The target is a ribbon-helix-helix domain-containing protein from Paraburkholderia.

Target sequence: MLARKYCDFPTELMKPVSRSVRVNGLSTCFRLEKIYWDIIIEIANNENISIGAFISQLDIAIRLKEHDIPNFSGFLRVMATHYSTDIKPEIKLAAER

Starting nanobody (both chains numbered sequentially, with no antibody scheme): QVQLVESGGGLVQPRGSLRLSCAASGFTRLIIVMSWYRQAPGKEREMVSTILPVIDSTNYSDSVKGRFTISRDNAKNTVYLHMNSLKPEDTAVYYCNAELLFESPWGQGTQVTVSS

This is the structural model for those sequences.
């Protein structure tokens, strides 16, 4: 059954998780579904930095270019999705012989 | 190692149009911001336009608003600058810049000349 195929995933991944993260010296609370936190944690680990440092670098780069993002949690979700679909596969391909 | 290659510069008449391209090569990484800057002789390099590729959020300097459009190719790390209604004061070397997590590489530049 087609619907069963698309719904056959760990329900834990959809649970919202709130984390207090220090971003550029300020404690900021983000509420994201676990699946997005898992991706953000993976990126931070691959770069050998904390989640706070990663999010801070994103914020700095955007603000230096005078952008305003009114929904930063939404940006984080879209960025995590982009990483998983477009960046991570390319990193794996570049690493293969 | 990130390399940016600009192309599409040239000589154009006033009120003409030109499309610049900036392609990232040599790797695929998370690009946070892509930008176009320009530098006219004797002047400081100035921001022209920026884009956040992930969400297509764009920004423009006041001097080019309504005339220039920045865009990207979703399938590639390529950014375009569509320049319309060109003026002699747009004459400059146009540079592409990318903001990555820990580096901010620049392209070699492409000359745009708007004749009178």
């Amino acid at each position: 059954m087609l619907a069963r195929k698309y719904c056959d995933f760990p329900t834990e991944l959809m649970k919202p998780v709130s984390r207090s993260v220090r971003v550029n010296g300020l404690s900021t609370c983000f509420r994201l579904e676990k699946i997005y936190w898992d991706i953000i944690i993976e990126i931070a680990n691959n770069e050998n930095i904390s989640i706070g440092a990663f999010i801070s670098q994103l914020d700095i780069a955007i603000r230096l270019k005078e952008h305003d993002i009114p929904n930063f949690s939404g940006f984080l979700r879209v960025m995590a999705t982009h990483y998983s679909t477009d960046i991570k596969p390319e990193i794996k391909l570049a690493a293969e012989r | 190692q990130v390399q940016l290659v600009e192309s599409g510069g040239g000589l154009v008449q006033p009120r003409g149009s030109l499309r610049l391209s900036c392609a990232a090569s040599g790797f695929t990484r998370l690009i946070i911001v892509m930008s176009w800057y320009r530098q006219a002789p004797g002047k400081e390099r100035e921001m022209v336009s920026t884009i956040l590729p992930v969400i297509d959020s764009t920004n423009y300097s006041d001097s080019v608003k309504g005339r220039f459009t920045i865009s990207r190719d979703n399938a590639k790390n390529t950014v375009y600058l569509h320049m319309n209604s060109l003026k002699p004061e747009d004459t400059a070397v146009y540079y592409c810049n990318a903001e990555l997590l820990f580096e901010s590489p620049w392209g070699q530049g492409t000359q745009v000349t708007v004749s009178s």

All structures and outcomes here are computed predictions, and none has been tested experimentally.

## Round 1

Owing to p.Ser57Asp + p.Glu99Gln + p.Glu103Arg, the predicted complex weakened drastically, with no reliable pose left. In the starting binder, Ser57 in CDR2 hydrogen-bonded to target His67, Glu99 in CDR3 formed a salt bridge with target Lys65, and Glu103 had no steady contact. Glutamine cannot supply that bridge's negative charge, a plausible cause, though the three mutations could not be separated. The starting design remained the current lead.

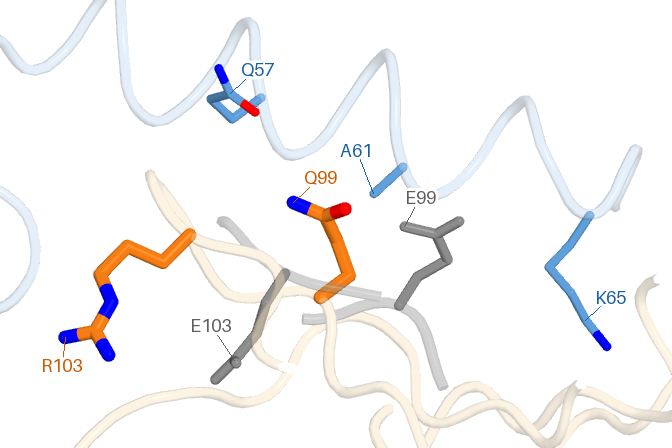
p.Glu99Gln and p.Glu103Arg near target Gln57, Ala61 and Lys65, with old side chains gray, new ones orange and target residues blue. In every panel, a dashed line is a polar contact in that particular model; the text goes by what most predictions agree on, which may be fewer bonds.

## Round 2

The sequence containing p.Ile51Val + p.Glu99Asp was predicted to bind more tightly and became the current lead. Binder position 51 only grazed target His67 before and after. Asp99 kept the salt bridge to target Lys65 on a shorter side chain, perhaps letting the surfaces settle differently. Binder Ser35 gained a hydrogen bond to that lysine, binder Arg29 gained a salt bridge to target Glu47, and binder Phe102 traded contact with target Glu47 for Gln57.

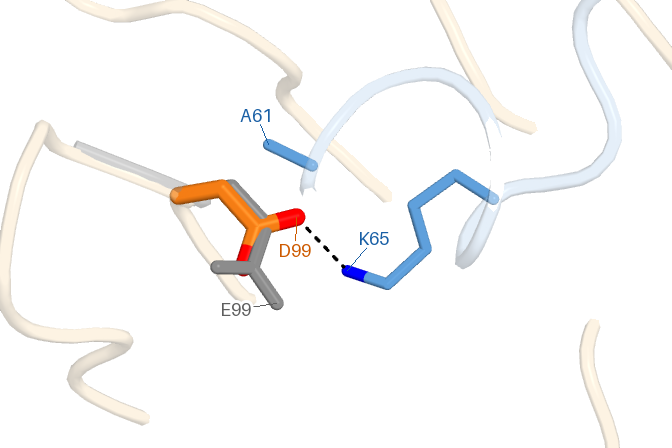
p.Glu99Asp beside target Ala61 and Lys65.

## Round 3

With p.Leu30Met + p.Ile32Leu in place, predicted binding was far weaker than for the current lead. In CDR1, Leu30 had rested against target Phe54 and Met79, whereas Met30 touched Met79 and Ile87. Leu32 kept the isoleucine's contacts with target Leu58 and Ala61, but binder Thr28 lost target Glu90 and Ile91. Both mutations preserved hydrophobicity, so I suspect their shapes shifted the loop.

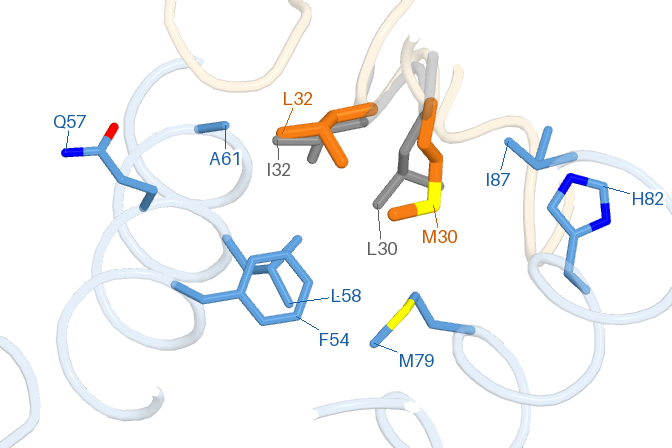
p.Leu30Met and p.Ile32Leu among target Phe54, Leu58, Ala61, Met79 and Ile87.

## Round 4

If I had to sum up p.Val51Leu + p.Phe102His in a word, going by the prediction, it'd be neutral. Binder position 51 still hardly reached target His67. In CDR3, His102 kept the phenylalanine's contact with target Ile49, lost Gln57 and hydrogen-bonded to the backbone of Glu47. The polar ring may have made up for what it lost. Neither mutation was carried forward.

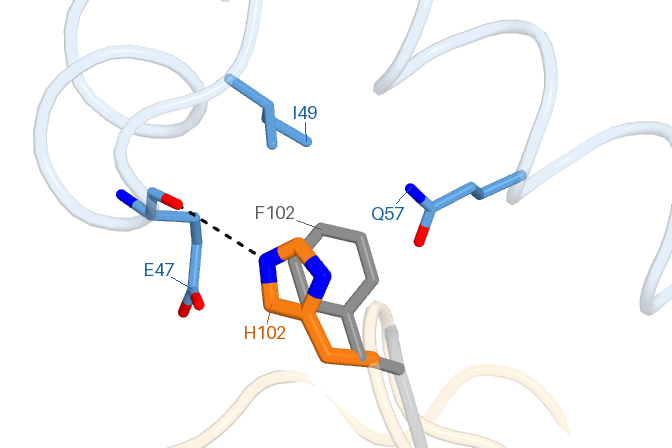
p.Phe102His with target Glu47, Ile49 and Gln57.

## Round 5

p.Thr28Gln + p.Asp99Leu in the binder: likely a far poorer binder than the current lead. The model could not place it with confidence. Thr28 in CDR1 had lain against target Glu90 and Ile91, where the longer glutamine may have fitted badly. Leu99 removed the charge facing target Lys65, making this another failure without an acid at that position.

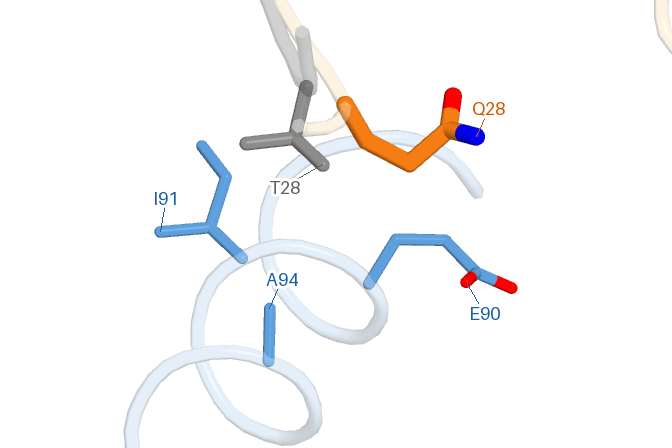
p.Thr28Gln near target Glu90, Ile91 and Ala94.

## Round 6

p.Leu52Ser + p.Phe102Gly was likely a major setback, and it gave no dependable pose. Leu52 in CDR2 had nestled among target Ile62, His67 and Ile69, while binder Phe102 covered target Ile49 and Gln57. Serine and glycine offer little nonpolar surface, so the pair probably left two patches unfilled.

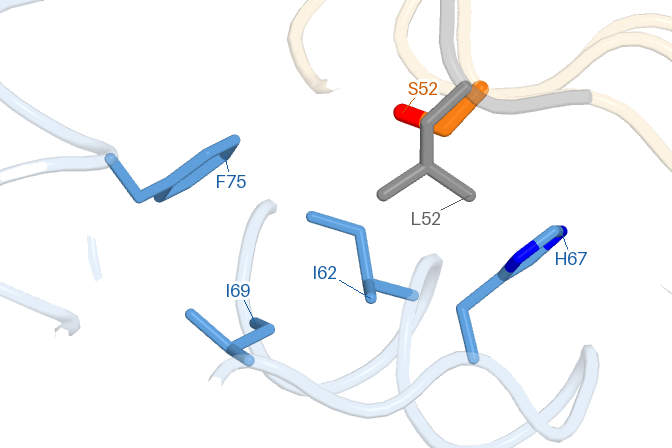
p.Leu52Ser with target Ile62, His67, Ile69 and Phe75.

## Round 7

Owing to p.Ile32Leu + p.Val54Leu, the modelled complex weakened. Binder Leu32 touched target Gln57 and Ala61 instead of Leu58 and Ala61. Val54 in CDR2 had sat among target Phe75, Val78, Met79 and His82, but Leu54 kept only Met79 and made a backbone hydrogen bond to His82.

Binder Leu30 moved from target Met79 to Tyr83, and binder Thr28 again lost its partners. New contacts from binder Pro53 to target His82 and from binder Ile55 to target Met79 did not compensate. The leucines may have pushed the binder out of register.

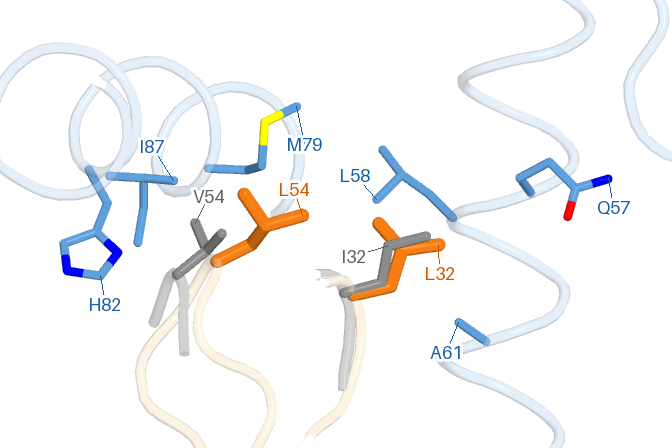
p.Val54Leu and p.Ile32Leu near target Gln57, Leu58, Ala61, Met79 and His82, with the old binder laid onto the new pose.

## Round 8

The sequence containing p.Leu30Tyr + p.Val33Lys + p.Ser57Asn was predicted to bind far more loosely, and its placement was uncertain. Binder Val33 in CDR1 had touched target Ala61 and Lys65, so a lysine there could have set like charges together. Tyr30 may have crowded target Phe54 and Met79, and Asn57 altered a hydrogen-bond partner of target His67. Any of these could have contributed.

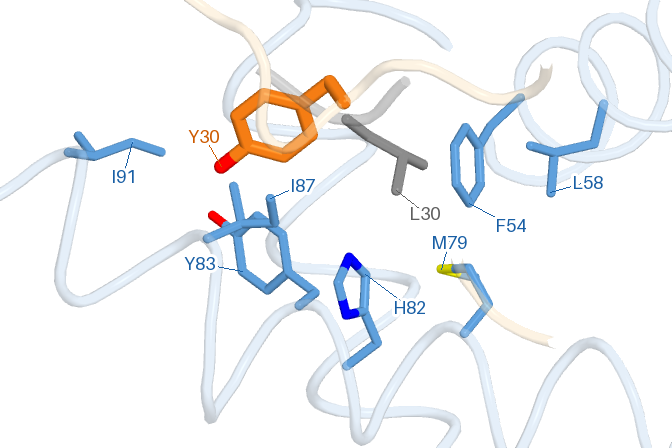
p.Leu30Tyr near target Phe54, Leu58, Met79 and Tyr83, with the variant laid onto the earlier design's pose.

## Round 9

With p.Val51Ala + p.Asn59Gln in place, predicted binding was much weaker, and no trustworthy pose emerged. Asn59 in CDR2 had hydrogen-bonded to the backbone of target Glu66 and leaned on His67, while binder Val51 had minimal target contact. The contacts do not explain such a large drop, since glutamine keeps the amide. Alanine might have undermined the loop's internal support.

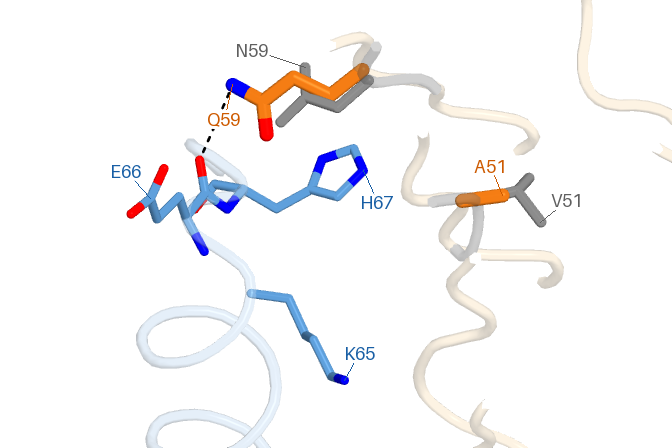
p.Asn59Gln and p.Val51Ala near target Lys65, Glu66 and His67.

## Round 10

If I had to sum up p.Leu30Ile + p.Thr50Ser + p.Asn59Gln in a word, the prediction would make it "better". All three entered the current lead. Binder Ile30 kept target Met79 and exchanged Phe54 for Ile43 and Tyr83, perhaps fitting that hydrophobic patch more closely. Ser50 in CDR2 retained the hydrogen bond to target His67 but gave up the threonine's contact with Lys65.

Binder Gln59 kept its contacts and also lay against target Glu66. Since glutamine was tolerated here, Ala51 became the likelier culprit in round 9.

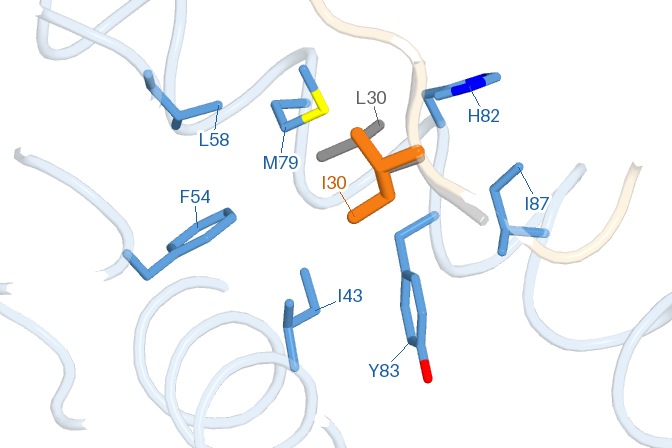
p.Leu30Ile among target Ile43, Phe54, Met79 and Tyr83.

## Round 11

p.Leu52Ile + p.Gln59Asn in the binder: likely a better binder than the current lead, which it replaced. Ile52 retained target Ile62, His67 and Ile69 and added Phe75, suggesting that branching nearer the backbone suited this cluster. The restored Asn59 stopped resting against target Glu66, but hydrogen-bonded to the backbones of both Lys65 and Glu66 while still touching His67. Either mutation could have supplied the gain.

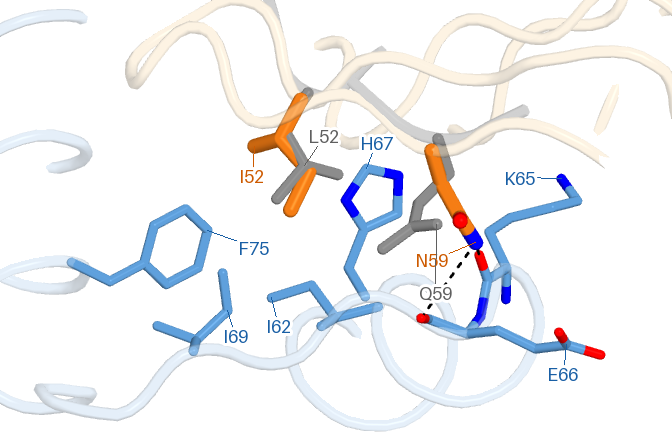
p.Leu52Ile and p.Gln59Asn with target Ile62, Lys65, Glu66, His67, Ile69 and Phe75.

## Round 12

p.Ile52Leu + p.Pro53Val + p.Val54Leu was likely a large step backward. Binder Leu52 lost target Ile69, and Leu54 left target Phe75 and Val78 to sit against Met79 and Ile87. Pro53 had made no steady contact, whereas Val53 and Leu54 both formed backbone hydrogen bonds to target His82.

CDR1 also rearranged: Thr28 lost its partners, Ile30 lost target Ile43, Phe27 reached target Ala94, and Arg29 and Ile30 made polar contacts with target Glu47. As in round 7, new hydrogen bonds apparently could not replace the original hydrophobic fit.

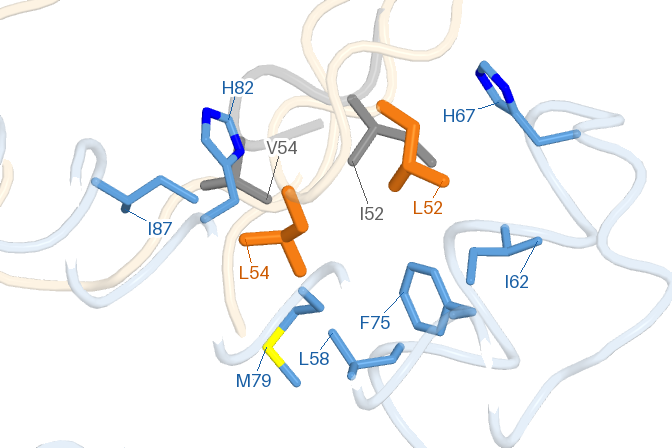
p.Val54Leu and p.Ile52Leu near target Ile62, His67, Phe75, Met79 and His82, with the old binder laid onto the new pose.

## Round 13

Owing to p.Thr28Trp + p.Ser50Trp, the predicted complex weakened severely and had no well-defined arrangement. Binder Thr28 had touched target Glu90 and Ile91, and binder Ser50 had hydrogen-bonded to target His67. Tryptophan was probably too bulky for one or both sites.

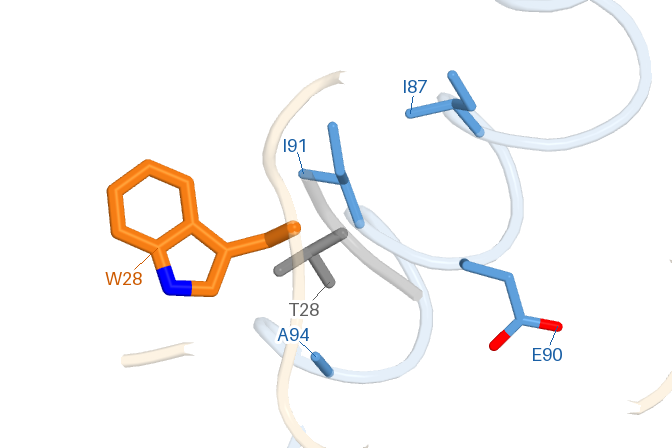
p.Thr28Trp near target Ile87, Glu90, Ile91 and Ala94.

## Round 14

The sequence containing p.Ile30Tyr + p.Ser50Asn + p.Ile55Gln was predicted to bind much more loosely, without a credible pose. Ile55 in CDR2 had covered target Phe75 and Val78, a greasy surface poorly suited to an amide. Tyr30 again brought a large ring to the patch around target Met79, and Asn50 replaced the hydroxyl serving target His67. Their separate effects remained unknown.

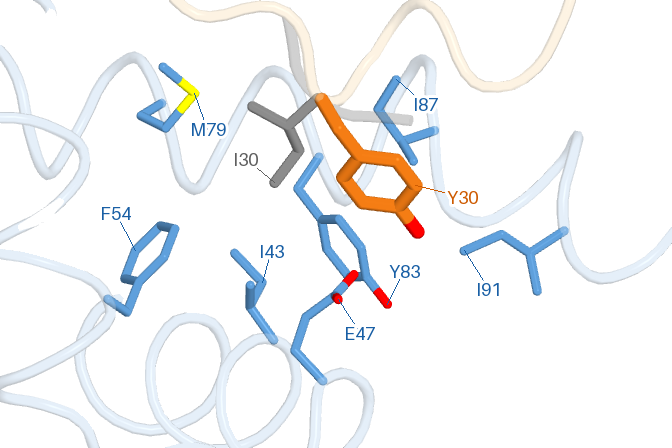
p.Ile30Tyr near target Ile43, Phe54, Met79 and Tyr83, with the variant laid onto the earlier design's pose.

## Round 15

With p.Ile52Val + p.Asn59Tyr + p.Phe102Tyr in place, predicted binding fell far below the current lead's, and the pose was unresolved. Binder Val52 may have underfilled the cluster around target Ile62 and Phe75, while Tyr59 removed the amide that bonded to the target backbone. Tyr102 seems less suspect, since histidine had already been tolerated beside target Ile49.

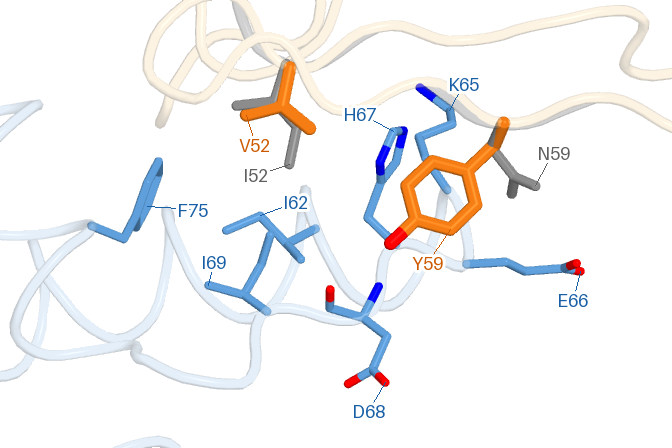
p.Asn59Tyr and p.Ile52Val near target Ile62, Lys65, Glu66, His67 and Phe75, with the variant laid onto the earlier design's pose.

## Round 16

If I had to sum up the forecast for p.Ile30Leu + p.Ser57Asp briefly, it'd be "much worse". The model found no convincing placement. Binder Ile30 had touched target Ile43, Met79 and Tyr83, but leucine had served at that position in earlier leads. That made Asp57, also present in round 1, the stronger suspect, perhaps because a carboxylate could not reproduce the serine's hydrogen bond to target His67.

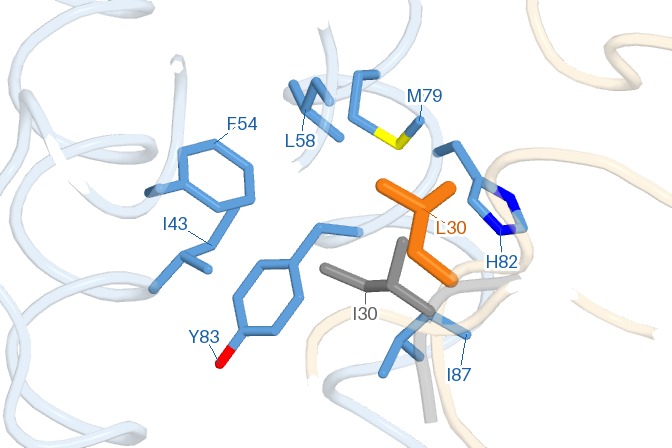
p.Ile30Leu near target Ile43, Phe54, Met79 and Tyr83, with the variant laid onto the earlier design's pose.

## Round 17

p.Ile30Pro + p.Ile52Leu + p.Val54Gly in the binder: likely a much poorer binder than the current lead. Its position on the target was left in doubt. Gly54 removed the side chain lying among target Phe75, Val78, Met79 and His82, and Pro30 may have distorted CDR1 near target Ile43 and Tyr83. Leu52 had worked in earlier leads and probably mattered less.

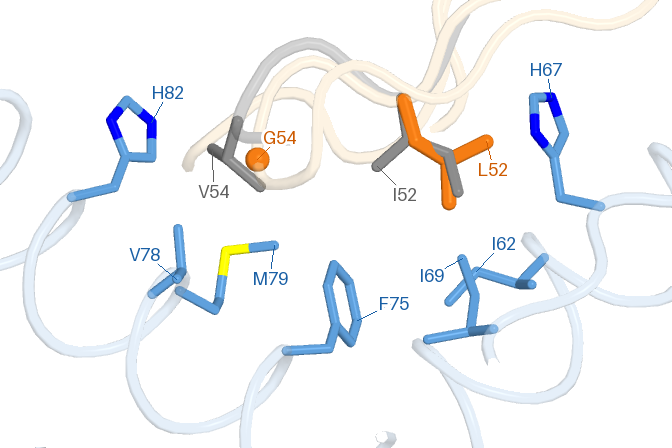
p.Ile52Leu and p.Val54Gly near target Ile62, His67, Phe75, Val78 and Met79, with the variant laid onto the earlier design's pose.

## Round 18

p.Thr28Trp + p.Ile32Tyr was likely a severe setback, with no reliable complex modelled. Binder Thr28 had met target Glu90 and Ile91, and binder Ile32 had fitted against target Leu58 and Ala61. Large aromatic rings may have overfilled either site.

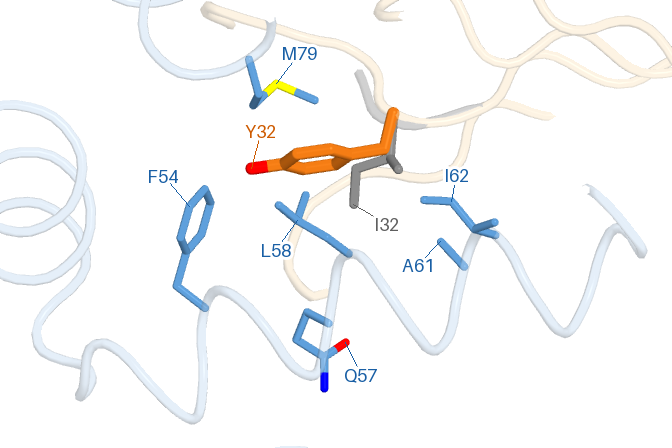
p.Ile32Tyr near target Phe54, Leu58, Ala61 and Ile62, with the variant laid onto the earlier design's pose.

## What the predictions favor

The best design was the round 11 lead, carrying p.Leu30Ile + p.Thr50Ser + p.Ile51Val + p.Leu52Ile + p.Glu99Asp. It was predicted to bind far better than the start, through a confidently modelled interface.

Final sequence: QVQLVESGGGLVQPRGSLRLSCAASGFTRIIIVMSWYRQAPGKEREMVSSVIPVIDSTNYSDSVKGRFTISRDNAKNTVYLHMNSLKPEDTAVYYCNADLLFESPWGQGTQVTVSS

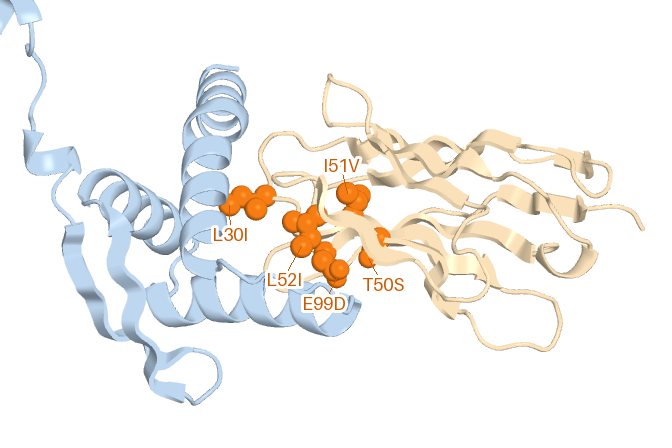
The whole final complex, with the target pale blue, the binder pale orange and side chains differing from the start as orange spheres.

Against the target's hydrophobic helical surface, the predictions favored compact, branched side chains. Binder Ile30 met target Ile43, Met79 and Tyr83, and binder Ile32 met target Leu58 and Ala61. Binder Ile52, Val54 and Ile55 together covered target Ile62, Ile69, Phe75, Val78, Met79 and His82. At the edges, binder Thr28 held target Glu90 and Ile91, contacts lost in every poorer variant that still had a pose. Binder Leu101 and Phe102 covered target Glu47, Ile49, Phe54 and Gln57, with histidine also tolerated at 102.

Around target Lys65 to His67, the predictions favored short polar groups. Binder Asp99 formed the salt bridge to the lysine, supported by a hydrogen bond from binder Asn97. Binder Ser50 and Ser57 hydrogen-bonded to the histidine, and the amide of binder Asn59 engaged the target backbone.

Because mutations always came in groups, the warnings are inferences. The predictions argued against losing the acid at binder position 99, replacing Ser57, putting leucine at 32 or 54, or placing large rings at 28, 30, 32, 50 or 59. They also disfavored lysine at 33 and stripping nonpolar side chains from 51, 52, 54 or 55. Every predicted gain came from conservative mutations that kept the chemistry and adjusted the shape.